# Designing a minibinder against bacterial ribosomal protein uL22

The target was uL22, a protein of the large subunit of the bacterial ribosome. The site spanned a helical face and a neighboring stretch of strand and loop, and the starting binder was a 71-residue pair of helices.

Target sequence: MLVKASASHLPITPRKVQLVAFAIKHMKPAEAVTVLSYLNKNAASYLMKVIMQAVANAKNNHHLAPESLSFDQIIITKGMTLKRFNAGARGRGKPYQRLRSHVTVILKSRPEDDQPLVGPTPPTPITPIKKSKSKK

Starting binder: DRKIKKIILMIRMQRYMNLEDELDELEEMIEEIEEGNEEERRYYKKKLAKLQRRLERYMKKFKRFVRELQQ

Computed backbone of the complex, before any changes:
Amino acid sequence: MLVKASASHLPITPRKVQLVAFAIKHMKPAEAVTVLSYLNKNAASYLMKVIMQAVANAKNNHHLAPESLSFDQIIITKGMTLKRFNAGARGRGKPYQRLRSHVTVILKSRPEDDQPLVGPTPPTPITPIKKSKSKK
Amino acid sequence: DRKIKKIILMIRMQRYMNLEDELDELEEMIEEIEEGNEEERRYYKKKLAKLQRRLERYMKKFKRFVRELQQ
């Protein structure tokens, strides 16, 4: 079972968020939230909030226990850049570049609870081998 | 032992993020100089390149450490 949460247009660079995500993706979500809360950095705070949202979604919408969740994937993409360039007035030198990030956190429940995804399908569907060479 | 590795992870994450903040500050300084002096801009661009290389080396070490924690 996969549960996700996302945040768009976060005012933090993807590079910072990607490193933080890489560092915590091996932890359980509750552990990650604790670690991120101690860092006191914007990138950690934004990622922490998205993680907390994903856990809340799993609890509220799918009735999953938070301790049964683990990280499946953390996707970070570059968002729209707020940059003003006047074609006729180059050299403004104003720092309008604000890279934004889109962050998606995907959690999975314990594999035992989710493994029924293939429950109706045995490893090999057996179709009867009926060559048209019947005894007739 | 697990607690100690977690503390080390937090310290290293903090240091990495401090280096990233340093890089952002340097990039902002270079943008402000763009209206001013070419010599000063070149000086700070060299500092930026140096910091970027430090970040790359630190990132490699950090990724190795995180992988070792996953055992």

All structures and binding effects described here were computed rather than measured.

## The rim of the interface

The first variant, Glu31His, replaced a binder residue near the end of helix 1 that only grazed the target's Pro95 and Gln97. Predicted binding was essentially unchanged, and the start remained the best design so far. The histidine lay against target residues Lys94 to Tyr96 and hydrogen-bonded to the Lys94 backbone, but these contacts alone brought no clear benefit.

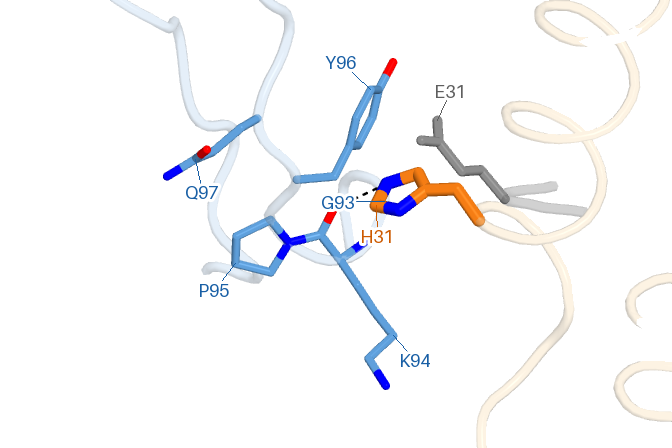
Glu31His beside target residues Gly93 to Gln97, with the old side chain in gray, the new one in orange and the target in blue. Throughout, dashed lines are the polar contacts of just the one model drawn; some don't hold up in repeat predictions, and the text doesn't count them.

Lys63Arg/Leu69Phe altered helix 2, where Lys63 rested on the target's Phe22 and Leu69 had no lasting contact. Modelled affinity held, and neither substitution was kept. Arginine preserved the Phe22 contact, while phenylalanine reached the target's Met27, perhaps too peripheral to matter.

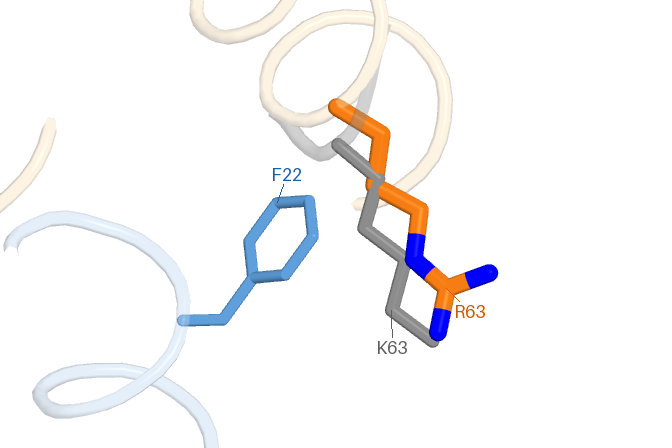
Lys63Arg next to the target's Phe22.

Gln70Asn shortened a side chain touching the target's His26. The prediction showed no change from the best design so far, so it was set aside. Asparagine added a hydrogen bond to His26, which may be worth little where water competes for it.

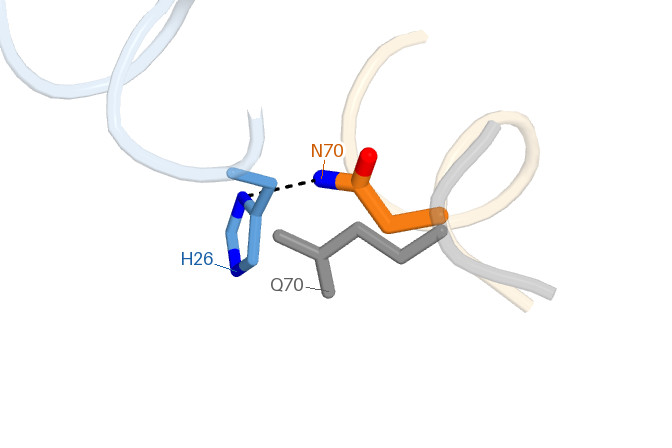
Gln70Asn next to the target's His26.

Glu35Pro changed a position in the binder's loop with no stable target contact. It made no difference to predicted binding and was dropped. Proline did not engage the target either.

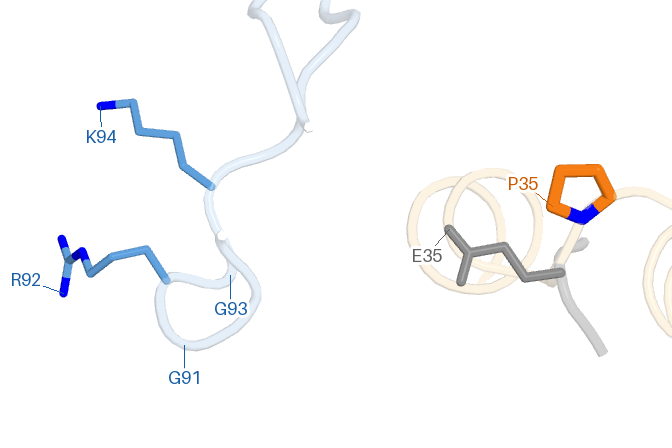
Glu35Pro near target residues Gly91 to Lys94.

## The target's Arg15 and Tyr96

Gln14Glu/Glu31His/Glu32Phe/Met59Glu came next. Gln14 had touched the target's Leu39 and Met59 its Leu19, while the binder's Glu31 skimmed Pro95 and Gln97 and Glu32 was free. Predicted affinity increased, and this became the best design so far. Glu14 met the target's Lys41, and Glu59 formed a salt bridge with its Arg15. His31 and Phe32 both settled against the target's Tyr96, as did the binder's Glu28. Acids beside basic residues and rings beside a tyrosine plausibly helped, but no single substitution could be credited.

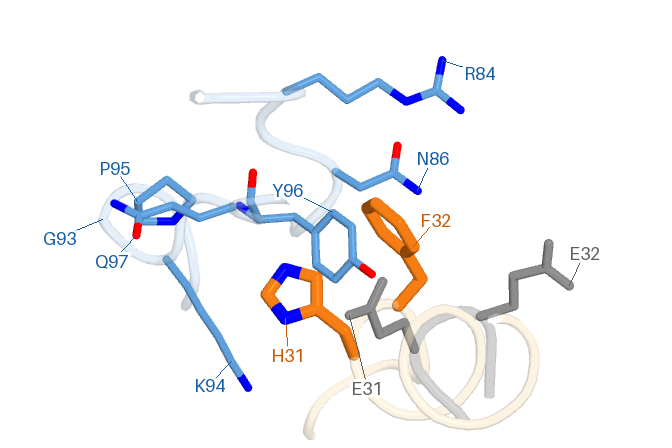
Glu31His/Glu32Phe among target residues including Asn86, Lys94, Pro95 and Tyr96.

In Glu20Met/Phe32Leu/Glu35Leu/Glu56Trp, the old Glu20 had paired with the target's Arg15 and touched Lys16, and Phe32 had leaned on Tyr96. Glu35 had brushed Lys94, and Glu56 had no partner. The variant was computed to be level with the best design so far and was not adopted. Met20 lay along the target's Arg15, Lys16 and Leu19, while the other new residues made no lasting contact. Its nonpolar contact may have offset the lost salt bridge and ring.

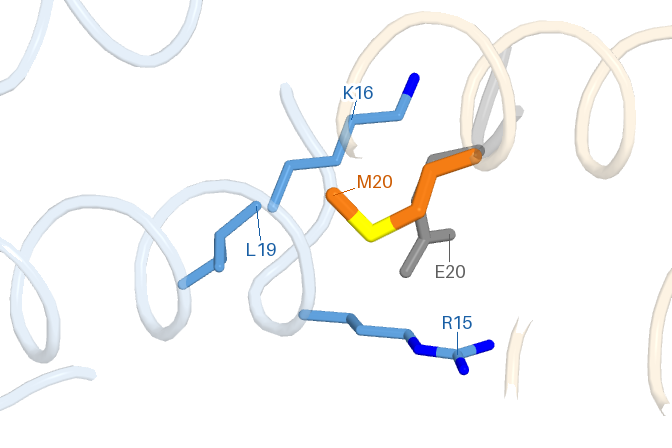
Glu20Met with the target's Arg15, Lys16 and Leu19.

Glu28Ile/Phe32Asn/Leu55Phe/Glu56Thr replaced Glu28, which bridged to the target's Lys83 and Arg98 and, like Phe32, touched Tyr96. Leu55 had grazed Arg15, and Glu56 was unengaged. This gave a worse predicted binder, which was discarded. Asn32 only brushed the target's Lys94, and the others had no stable partner. Losing both the salt bridges and the Tyr96 contacts probably weakened the hold on the strands.

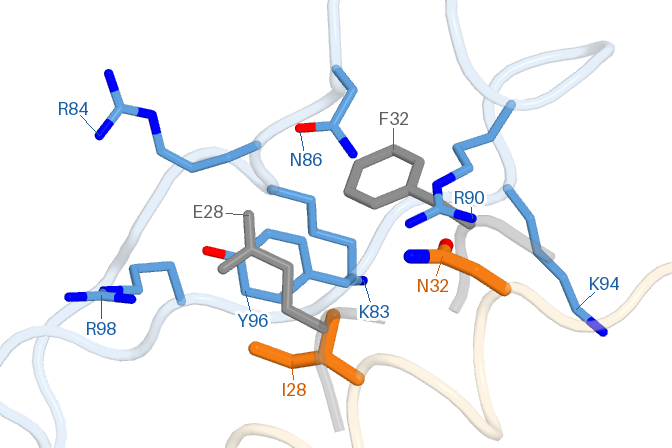
Glu28Ile/Phe32Asn near target residues including Lys83, Lys94, Tyr96 and Arg98.

## The target's helical face

Asp24Ala/Phe62Tyr changed an acid paired with the target's Lys16 and a ring resting on its Leu19 and Ala23. Modelled affinity decreased, and the pair was left behind. Ala24 scarcely reached the target's Tyr96, while Tyr62 hydrogen-bonded to the Leu19 backbone but left Ala23. The missing salt bridge, a hydroxyl in a nonpolar patch, or both could have been responsible.

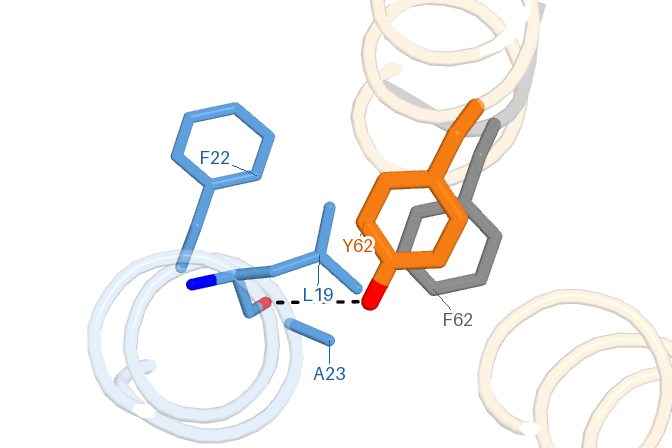
Phe62Tyr with the target's Leu19, Phe22 and Ala23.

Tyr16Leu replaced a ring that touched the target's Leu19 and hydrogen-bonded to its Arg15. It was a predicted improvement and became the best design so far. Leucine kept only the Leu19 contact, but the binder's Glu20 and Glu59 now reached Leu19 too, and Met17 met the target's Lys16. Although Phe62 lost touch with Leu19, the smaller side chain seemingly let its neighbors fit more closely.

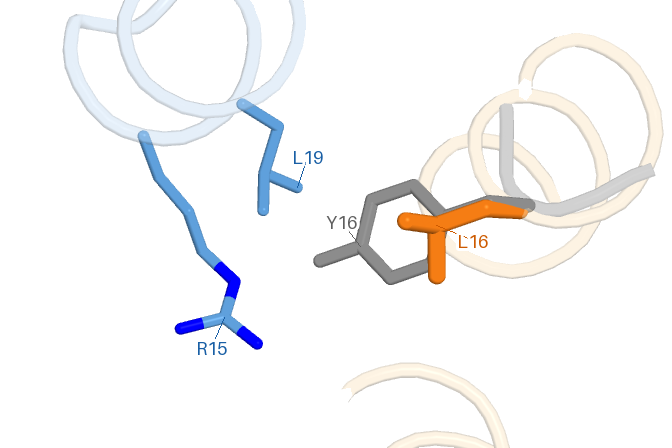
Tyr16Leu with the target's Arg15 and Leu19.

Asp21Gln replaced an acid that formed salt bridges with the target's Lys16 and Lys41. The result was a much worse binder in the prediction, and it was rejected. Glutamine managed only a hydrogen bond to Lys16. As this substitution stood alone, it strongly suggested that the space between these lysines needed a negative charge.

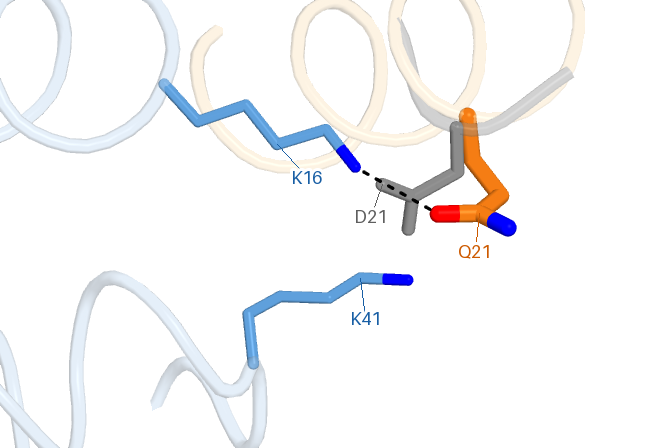
Asp21Gln with the target's Lys16 and Lys41.

Met10Tyr/Asn18Trp/Glu27Val/Phe32Gln ran along helix 1. Met10 had covered the target's Val35, Tyr38 and Leu39, and Asn18 had hydrogen-bonded to Lys41. Glu27 had grazed Tyr96, and Phe32 now sat among Phe85, Asn86, Lys94 and Tyr96. Predicted affinity fell sharply, so nothing was carried forward. Tyr10 retained only Tyr38, and the other replacements made faint contact or none. Stripping nonpolar contact from two separate patches was a likely cause.

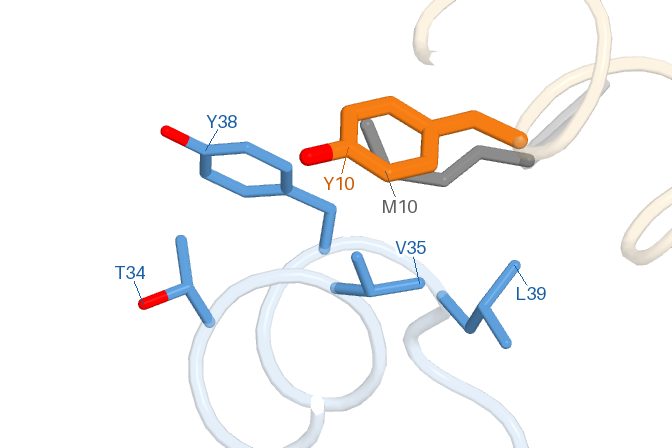
Met10Tyr with the target's Thr34, Val35, Tyr38 and Leu39.

## The two ends of the interface

In Lys6Arg/Asn18His/His31Tyr/Glu59Met, the old Lys6 had paired with the target's Glu31, Asn18 with its Lys41, and Glu59 with its Arg15. His31 had touched Tyr96 and bonded to the backbone of Lys94 and Pro95. The variant was a predicted regression from the best design so far and was dropped. Arg6 and Tyr31 largely preserved their predecessors' contacts, but His18 only skimmed Lys41, and Met59 touched Leu19 without a salt bridge. Those polar losses may have outweighed a new pairing of the binder's Asp24 with Arg15.

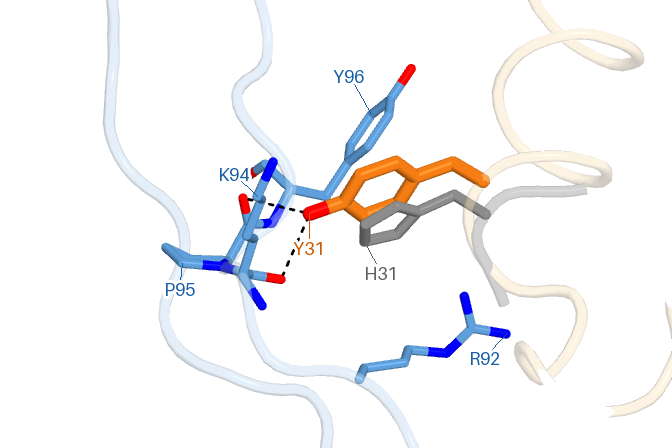
His31Tyr with the target's Arg92, Lys94, Pro95 and Tyr96.

His31Phe/Val66Tyr changed that same histidine, along with a valine nestled against the target's Phe22 and Ala23. Predicted binding was far worse, and the variant was rejected. It could not be placed reliably on the target, so its contacts offered no explanation. Tyrosine may have been too bulky at position 66, or phenylalanine too nonpolar at 31.

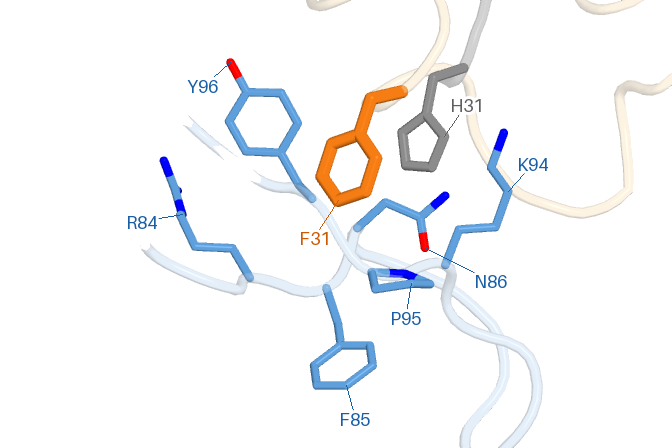
His31Phe with target residues including Phe85, Lys94, Pro95 and Tyr96.

Leu55Ile/Gln70Asn altered a leucine that grazed the target's Arg15 and a glutamine that by now hydrogen-bonded to its His26. Computed affinity increased, giving a new best design so far. Both replacements made the same contacts as before, leaving the gain unexplained. Gln70Asn alone had been neutral in the starting design, but Leu55Ile was never tested separately.

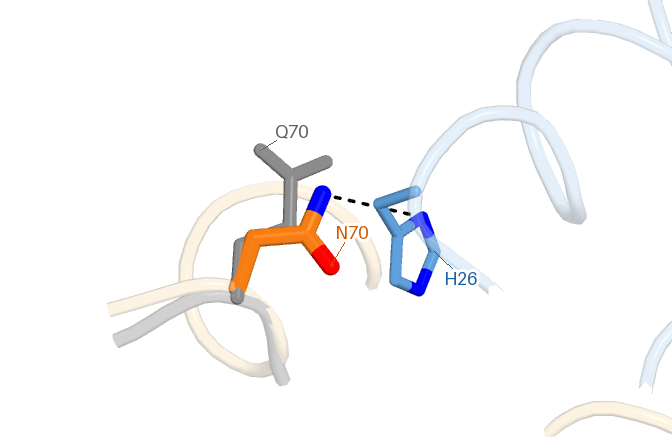
Gln70Asn beside the target's His26.

## The middle of helix 1

Met17Leu/Asn18Asp changed a methionine touching the target's Lys16, Leu19 and Lys41, and the asparagine hydrogen-bonded to Lys41. It improved on the best design so far in the prediction and took its place. Leu17 exchanged Leu19 for Val20, and Asp18 turned the hydrogen bond into a salt bridge. The binder's Arg67 also reached the target's Phe22. Better charge matching was a plausible reason, though leucine may have contributed.

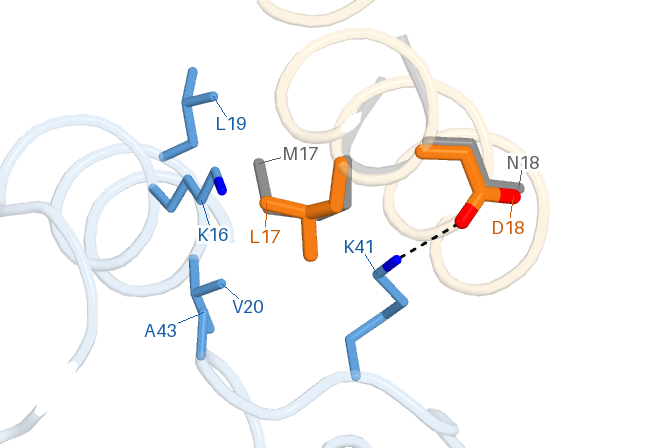
Met17Leu/Asn18Asp with the target's Lys16, Leu19, Val20, Lys41 and Ala43.

Asp24Glu lengthened an acid paired with the target's Lys16. Predicted binding did not change appreciably, and aspartate stayed. Glutamate kept the salt bridge and added a hydrogen bond to the target's Thr13, suggesting that reach mattered little once the charge was present.

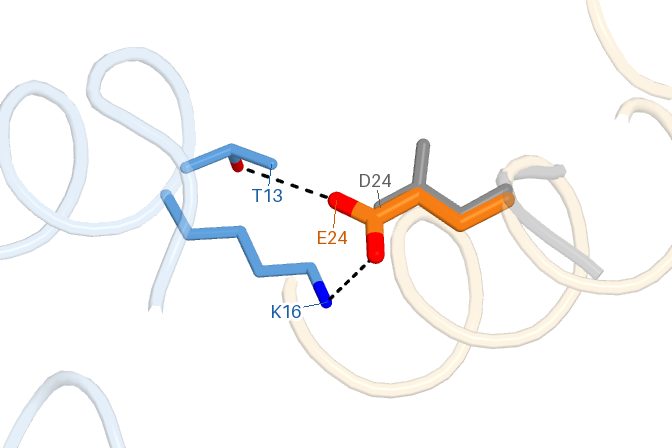
Asp24Glu with the target's Thr13 and Lys16.

## What the site favored

The best design overall carried Gln14Glu/Tyr16Leu/Met17Leu/Asn18Asp/Glu31His/Glu32Phe/Leu55Ile/Met59Glu/Gln70Asn. It was predicted to bind far better than the start, with a confidently modelled interface.

Final binder: DRKIKKIILMIRMERLLDLEDELDELEEMIHFIEEGNEEERRYYKKKLAKLQRRIERYEKKFKRFVRELNQ

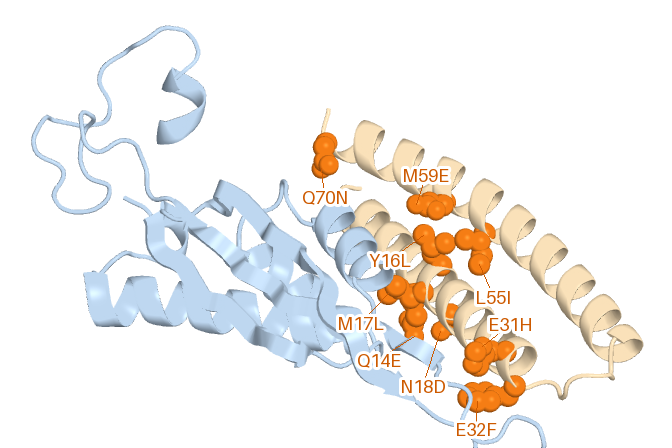
The final complex, with the target in pale blue, the binder in pale orange and side chains that differ from the start as orange spheres.

The predictions favored acids facing the target's basic residues. The clearest case was the binder's Asp21, between the target's Lys16 and Lys41. Support was less direct for Asp18 at Lys41, Asp or Glu24 at Lys16, Glu59 at Arg15, and Glu28 at Lys83 and Arg98.

On the target's nonpolar surface, they favored leucine over tyrosine at binder position 16, against Leu19. The binder's Met10, Met13, Leu17, Phe62 and Val66 covered the rest of that face, while His31 and Phe32 held the region around the target's Tyr96. Binder positions 35, 63 and 69 tolerated the replacements tried.

Above all, the predictions argued against neutralizing the binder's Asp21. More tentatively, since these substitutions came in groups, they disfavored tyrosine at binder positions 10, 62 and 66, aromatic rings at 18, polar amides at 32, and removing the acids at 24, 28 and 59.